The target was a single-stranded DNA-binding protein from Negativicutes.

Target sequence: MNKAILIGRLTRDPEIRYTQNGKTVATFSLAVDRRGAKDGNAPTADFIPVVAWDKLAEVIGNHLSKGRRIMIEGRIQVRSYEGQDGVKRYVTEIIAQEMEFLDSRNDSGGQSQTSGGFGDAQAEDEEIPF

Starting minibinder sequence: SPEIRRELRRMFRNMARDMGFTDPEEIERMFEEFMETLDDWLRMEHHGEHGFEDFTRDDAERMLPSLQGMMFPLLYLKLRQ

Predicted structure:
Amino acid sequence: MNKAILIGRLTRDPEIRYTQNGKTVATFSLAVDRRGAKDGNAPTADFIPVVAWDKLAEVIGNHLSKGRRIMIEGRIQVRSYEGQDGVKRYVTEIIAQEMEFLDSRNDSGGQSQTSGGFGDAQAEDEEIPF
Amino acid sequence: SPEIRRELRRMFRNMARDMGFTDPEEIERMFEEFMETLDDWLRMEHHGEHGFEDFTRDDAERMLPSLQGMMFPLLYLKLRQ
């Protein structure tokens, strides 16, 4: 089994490309906050390369933009490339398989029964209860 | 601060060249993209109140792994086909 589940924000609008075979590729970086003590105004995060293909890539390109908060389900892929010195380097990326918008709570006049899935209509602190 | 920007440019250029980018104009465009990304992210984390203009040397040192971590995916995703 190879599964990754990430919650974070897009740092930029997704980049959309098309391969020679006409397949759609969306790429973006996802900022995932690190848990732990922060020293005031110097927050830290991990920035994770995410790749999506075909139908999911089109959805991402049409609906996502920088600053949007999402959940990604996907698989970890390790790729290699050759650097300037000819030495093989490895990179870890996420191949997205599923995505969920997490900023859809702008309907605050509604009930939030769908938001009850996380049990937290308002998280008052940055620690996520789980 | 112009000094921190200059240091970030140097780091970015070194990383880009190490990864095989060779065109100085392309590298500079990508650095400008990185700086915009950093500024946007800082504003998101500070609710729009603080961007790169408030970024101190202490901030840069604390965030060094995150800054390098932000640079790498930007460059890698350009390299990835």

All structures, and every effect of an edit on binding, were computed rather than measured.

## Trial 1: positions 72, 79 and 80

The starting binder was the first template, the best design so far on which edits were made. Changing phenylalanine 72 to methionine, leucine 79 to methionine and arginine 80 to alanine was expected to hurt binding greatly. In this third helix, Met72 kept the target's Val91 but lost its Tyr81, which Met79 still touched. Ala80 gave up a salt bridge to the target's Glu93 and packing against Val51 and Arg79, and the binder shifted. The losses at either position could have contributed.

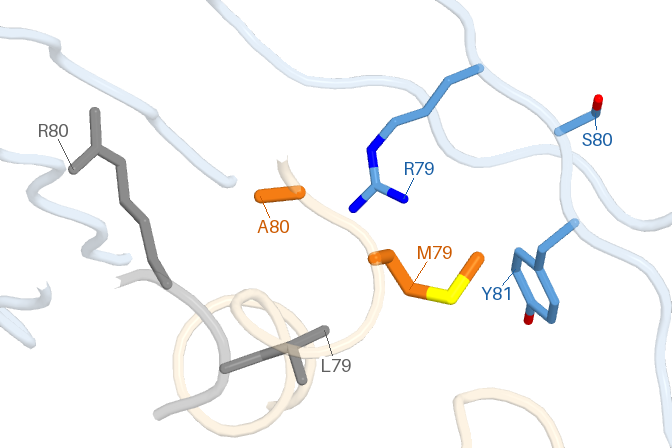
Arginine 80 to alanine and leucine 79 to methionine (old side chains gray, new orange) near target Arg79, Ser80 and Tyr81 (blue), with the old binder overlaid on the new pose. In every panel, a dashed line is a polar contact in that particular model; the discussion ignores those that don't recur across predictions.

## Trial 2: positions 33, 36 and 78

Editing glutamate 33 to aspartate, glutamate 36 to aspartate and lysine 78 to glutamate was expected to hurt severely. The variant could not be placed reliably on the target. In the template, Glu33 made a backbone hydrogen bond to target Arg12, Glu36 was peripheral, and Lys78 paired with target Glu15. Reversing the charge at 78 may have turned that attraction into repulsion.

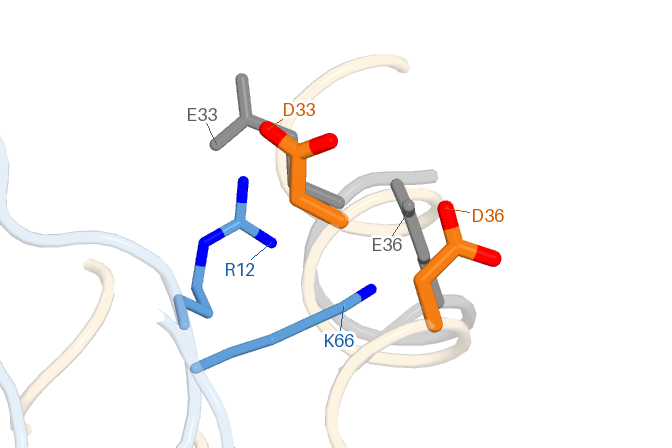
Glutamates 33 and 36 to aspartate, with target Arg12 and Lys66.

## Trial 3: positions 36, 45 and 77

Together, glutamate 36 to methionine, glutamate 45 to arginine and leucine 77 to arginine were expected to hurt considerably. No dependable binding geometry emerged. Leu77 had rested on the target's Thr27, Phe28 and Pro49, a largely nonpolar patch that probably accommodates a charge poorly. Any benefit from removing Glu45's negative charge near target Asp33 did not rescue the combination.

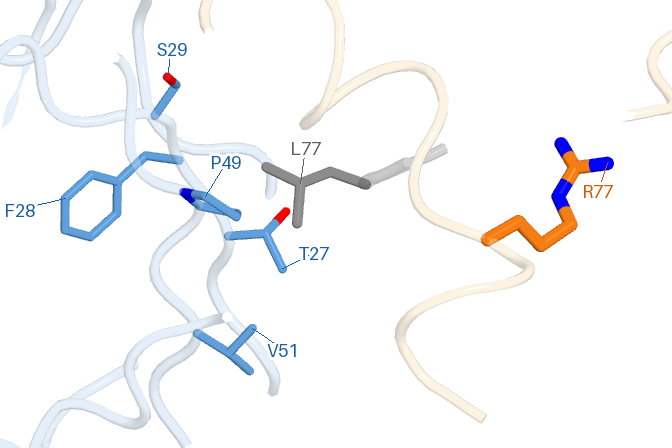
Leucine 77 to arginine, overlaid on the earlier pose near target Thr27, Phe28 and Pro49.

## Trial 4: positions 33, 44 and 76

A variant combining glutamate 33 to proline, methionine 44 to valine and tyrosine 76 to glutamate was expected to hurt binding badly. Its placement was uncertain. The binder's Tyr76 had covered the target's Pro49 and Val91 while hydrogen bonding to Arg79 and Glu93, a dual role ill suited to glutamate. Proline may also have distorted the second helix, where Met44 had touched target Gly67.

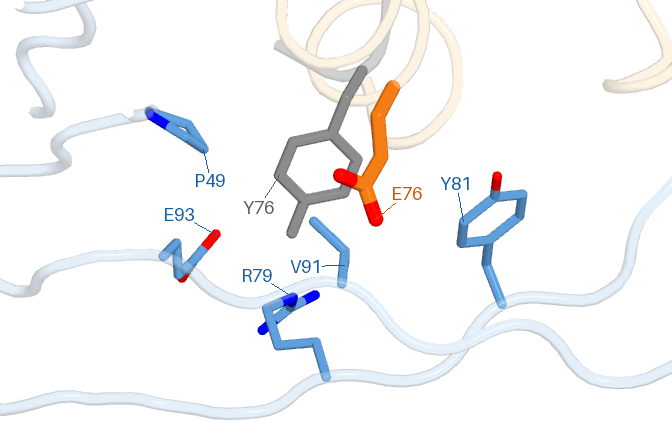
Tyrosine 76 to glutamate, overlaid on the earlier pose near target Pro49, Arg79, Val91 and Glu93.

## Trial 5: positions 18, 62 and 76

The edits were aspartate 18 to leucine, arginine 62 to histidine and tyrosine 76 to proline, and they were expected to hurt greatly. Leu18, in the first helix, could not keep the salt bridge to target Arg89, and His62 only grazed target Ala42. Pro76 held no persistent contact and plausibly disturbed the third helix. The binder as a whole moved.

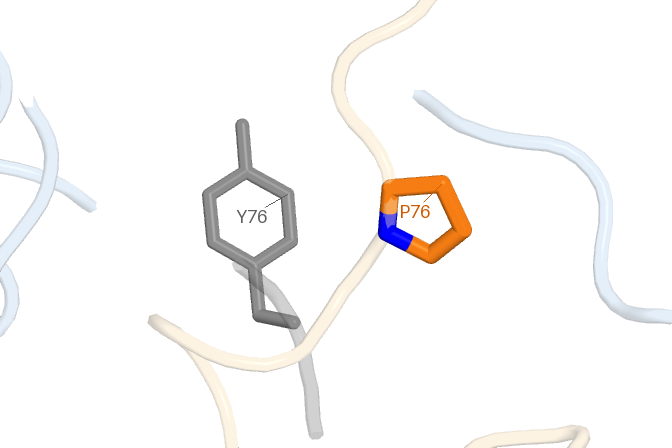
Tyrosine 76 to proline, with the old binder overlaid on the new pose.

## Trial 6: position 77

On its own, leucine 77 to proline was expected to hurt severely. Packing against the target's Thr27, Phe28 and Pro49 gave way to a glancing contact with Arg17, and the binder changed position. This single edit showed that the site mattered, although it could not separate the loss of a hydrophobic side chain from proline's strain on the helix.

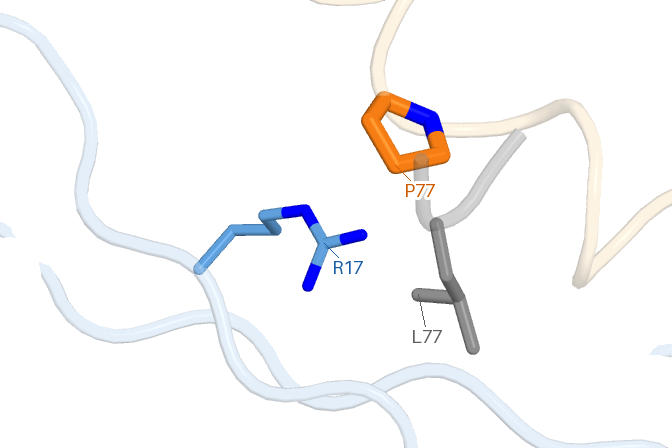
Leucine 77 to proline near target Arg17, with the old binder overlaid on the new pose.

## Trial 7: positions 17, 19 and 69

Changing arginine 17 to alanine, methionine 19 to tryptophan and glycine 69 to tyrosine was expected to hurt. Position 17 stayed marginal, while Trp19 exchanged packing on target Tyr81 for a backbone hydrogen bond. Tyr69 reached the target's Ser29, Phe47 and Pro49, but the binder shifted and its Ser66 lost a hydrogen bond to target Ala45. The added bulk may have bought new contacts at the cost of the existing fit.

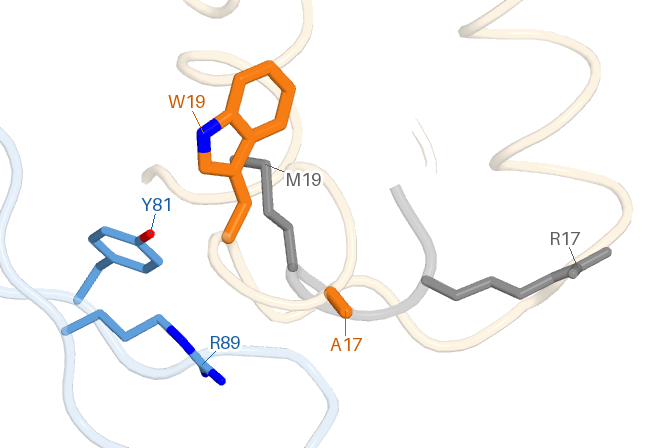
Methionine 19 to tryptophan and arginine 17 to alanine, with target Tyr81 and Arg89.

## Trial 8: positions 36, 45 and 76

Glutamate 36 to glutamine, glutamate 45 to tyrosine and tyrosine 76 to glutamate were jointly expected to hurt. In an altered pose, Gln36 made no lasting contact and Tyr45 engaged the target's Ala42 and Pro43. Glu76 formed a salt bridge with target Arg79, but lay near the like charge of Glu93 and no longer covered Pro49 or Val91. An ion pair was apparently a poor substitute for the ring.

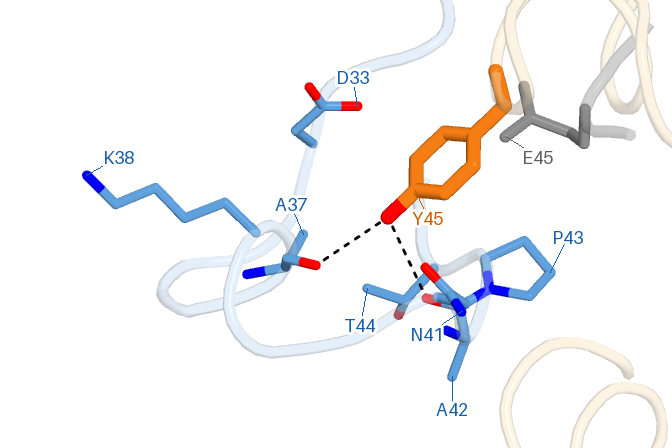
Glutamate 45 to tyrosine, with target Asp33, Ala42 and Pro43.

## Trial 9: positions 18, 70 and 76

Editing aspartate 18 to asparagine, methionine 70 to glutamine and tyrosine 76 to phenylalanine was expected to hurt greatly. The complex could not be modelled with confidence. Although similar in size, the replacements removed the charge that paired with target Arg89, a nonpolar partner of target Phe47, and the hydroxyl suited to target Arg79 and Glu93. Their separate effects remained unresolved.

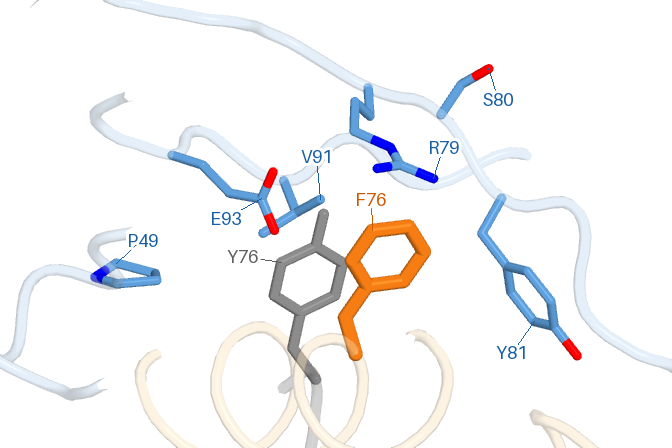
Tyrosine 76 to phenylalanine, with target Pro49, Arg79, Val91 and Glu93.

## Trial 10: position 73

On its own, proline 73 to serine was expected to help greatly, and this variant became the template. Proline had lain against the target's Phe47 and Pro49, whereas serine kept Phe47 and hydrogen bonded to Ser29. The binder's Leu77 also reached target Ser29, and its Leu42 met target Pro43. A small hydroxyl seemed to suit this polar spot, and removing proline may have relaxed the third helix.

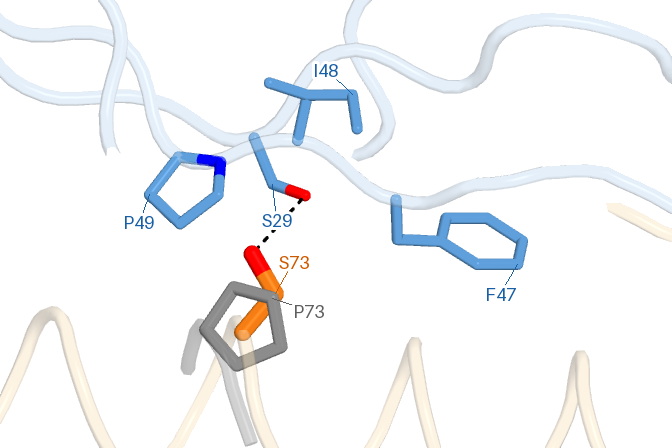
Proline 73 to serine, with target Ser29, Phe47 and Pro49.

## Trial 11: positions 44, 73 and 79

On the new template, methionine 44 to asparagine, serine 73 to glutamine and leucine 79 to tryptophan were expected to hurt severely. No trustworthy pose was obtained. Glutamine may have been too long for serine's place beside target Ser29. However, Met44 and Leu79 had touched the target's Gly67 and Tyr81, respectively, so their replacement could also have mattered.

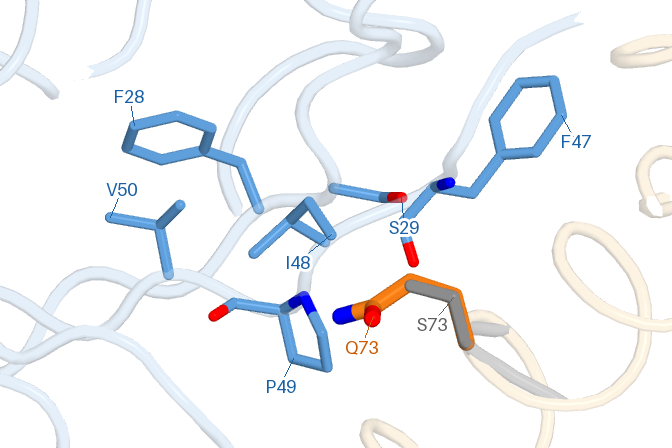
Serine 73 to glutamine, overlaid on the earlier pose near target Ser29, Phe47 and Pro49.

## Trial 12: positions 62, 66 and 78

The combination of arginine 62 to asparagine, serine 66 to histidine and lysine 78 to arginine was expected to hurt. Asn62 largely withdrew from target Ala42. His66 kept the hydrogen bond to the backbone of target Ala45 and added packing against Arg34 and Thr44, while the binder's position 78 remained positive beside target Arg12. These contacts did not clearly explain the decline.

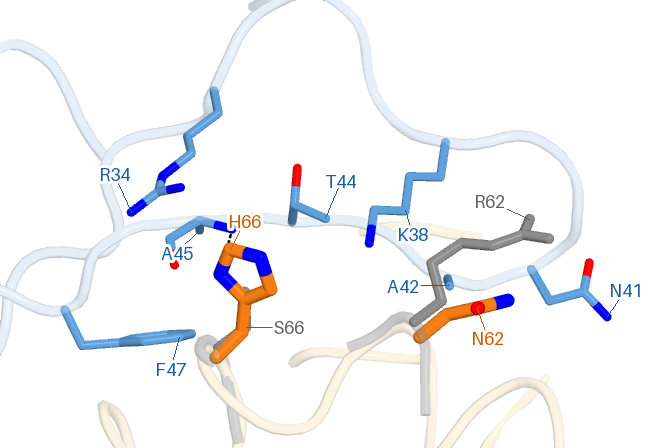
Serine 66 to histidine and arginine 62 to asparagine, with target Arg34, Ala42, Thr44 and Ala45.

## Trial 13: positions 40, 72 and 81

Changing aspartate 40 to tyrosine, phenylalanine 72 to histidine and glutamine 81 to tyrosine was expected to help, and all three edits joined Ser73 in the template. Tyr40 traded a salt bridge with target Lys66 for broader packing across Thr11, Lys66 and Gly67. His72 still touched target Val91 and now hydrogen bonded to target Tyr81.

At the binder's C-terminus, glutamine had engaged the target's Glu15 and Arg17. The new tyrosine spread over the target's Val25, Thr27, Val51 and Trp53 and hydrogen bonded to Arg79 and Glu93. Covering this largely hydrophobic strand surface was a plausible source of the gain, though no edit was tested alone.

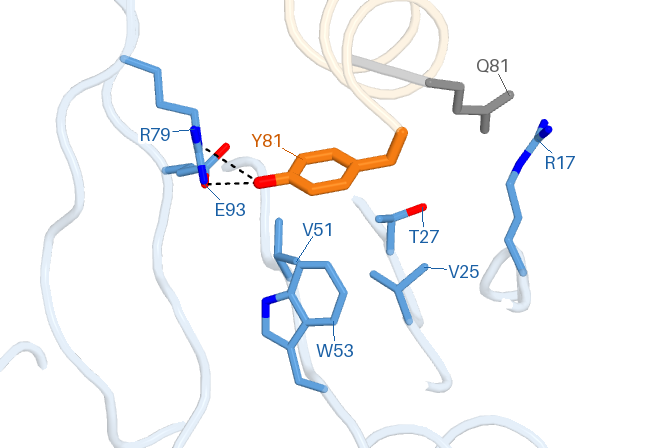
Glutamine 81 to tyrosine, with target Val25, Thr27, Val51, Trp53 and Glu93.

## Trial 14: position 62

Arginine 62 to glutamine was expected to leave binding about the same, and the template was retained. Glutamine preserved the packing against target Ala42 and added a hydrogen bond to its backbone. A bond to this loop may have been worth little more than the bonds to water it replaced.

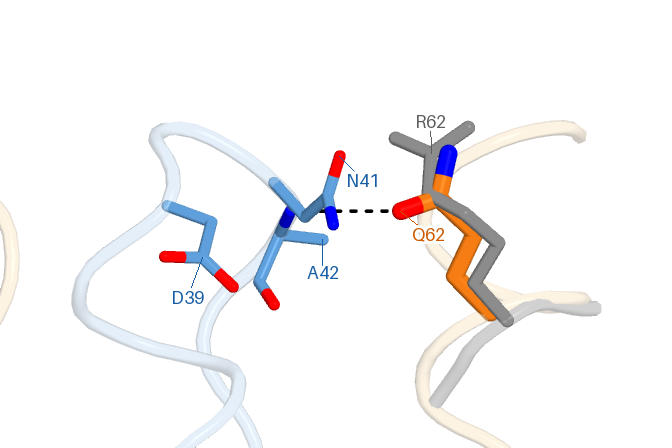
Arginine 62 to glutamine, with target Asp39, Asn41 and Ala42.

## Trial 15: positions 18, 41 and 73

Together, aspartate 18 to glutamate, tryptophan 41 to leucine and serine 73 to proline were expected to hurt greatly. Glu18 preserved the salt bridge to target Arg89. Trp41 had spanned the target's Thr11, Pro43, Thr44, Ala45 and Phe47, of which the smaller leucine reached only Phe47. Pro73 forfeited the hydrogen bond to target Ser29. Undoing the edit of trial 10 probably contributed, as may the lost aromatic surface.

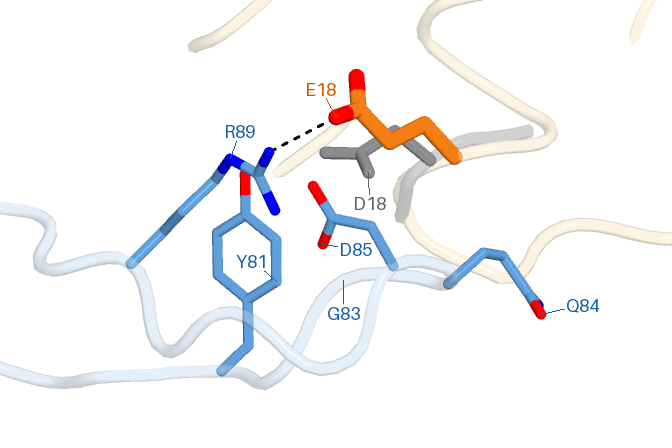
Aspartate 18 to glutamate, with target Gln84, Asp85 and Arg89.

## Trial 16: positions 46, 62 and 66

Histidine 46 to tyrosine, arginine 62 to glutamine and serine 66 to threonine were expected to help, and were carried forward. Where histidine had scarcely reached the target, Tyr46 lay against its loop residues Ala37 and Pro43. Thr66 kept the bond to the backbone of target Ala45 and, with an extra methyl group, also touched Phe47. Gln62 again bonded to target Ala42. Since that edit was neutral alone, the gain probably involved position 46, position 66 or both.

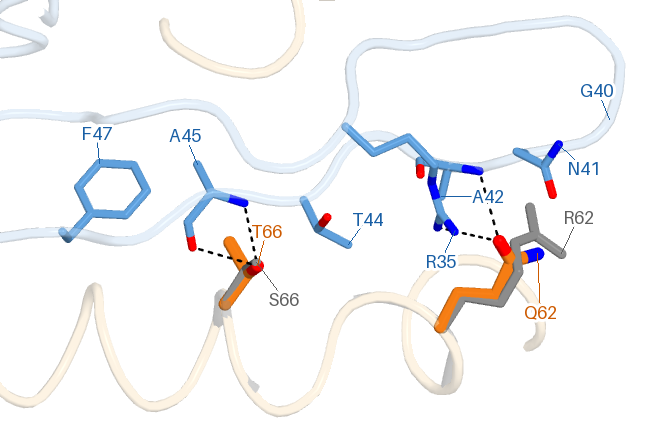
Arginine 62 to glutamine and serine 66 to threonine, with target Ala42, Ala45 and Phe47.

## The final design and the target's preferences

The best design came from trial 16 and was predicted to bind far better than the start. It carried the new residues Tyr40, Tyr46, Gln62, Thr66, His72, Ser73 and Tyr81.

Final sequence: SPEIRRELRRMFRNMARDMGFTDPEEIERMFEEFMETLDYWLRMEYHGEHGFEDFTRDDAEQMLPTLQGMMHSLLYLKLRY

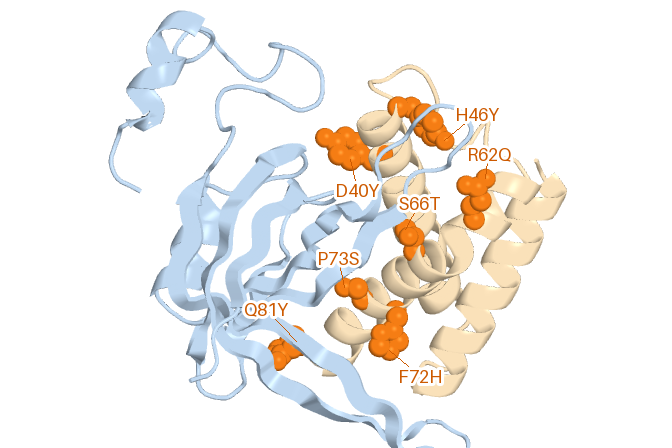
The final complex, with the target pale blue, the binder pale orange and side chains that differ from the start as orange spheres.

The predictions favored a third helix fitted closely to the target's strands. The firmest evidence, from single edits, supported a small hydrogen-bonding serine at binder position 73, facing target Ser29, and leucine at 77, over target Thr27, Phe28 and Pro49.

Combined edits suggested broad aromatic side chains elsewhere on the binder: tryptophan at 41, tyrosines at 40 and 46, and tyrosines at 76 and 81 that covered nonpolar surface while bonding to target Glu93. The favored design also had threonine at 66 and methionine at 70 against target Phe47, histidine at 72 beside target Tyr81, and an acid at 18 opposite target Arg89. Position 62 accepted arginine or glutamine.

The predictions disfavored proline at 73 and 77. Less certainly, they disfavored replacing the binder's Tyr76, shrinking Trp41 or Arg80, adding bulk at 69, placing a charge at 77 or reversing the charge at 78. Extra contacts alone did not guarantee better predicted binding, and every variant that shifted the binder's pose fared worse.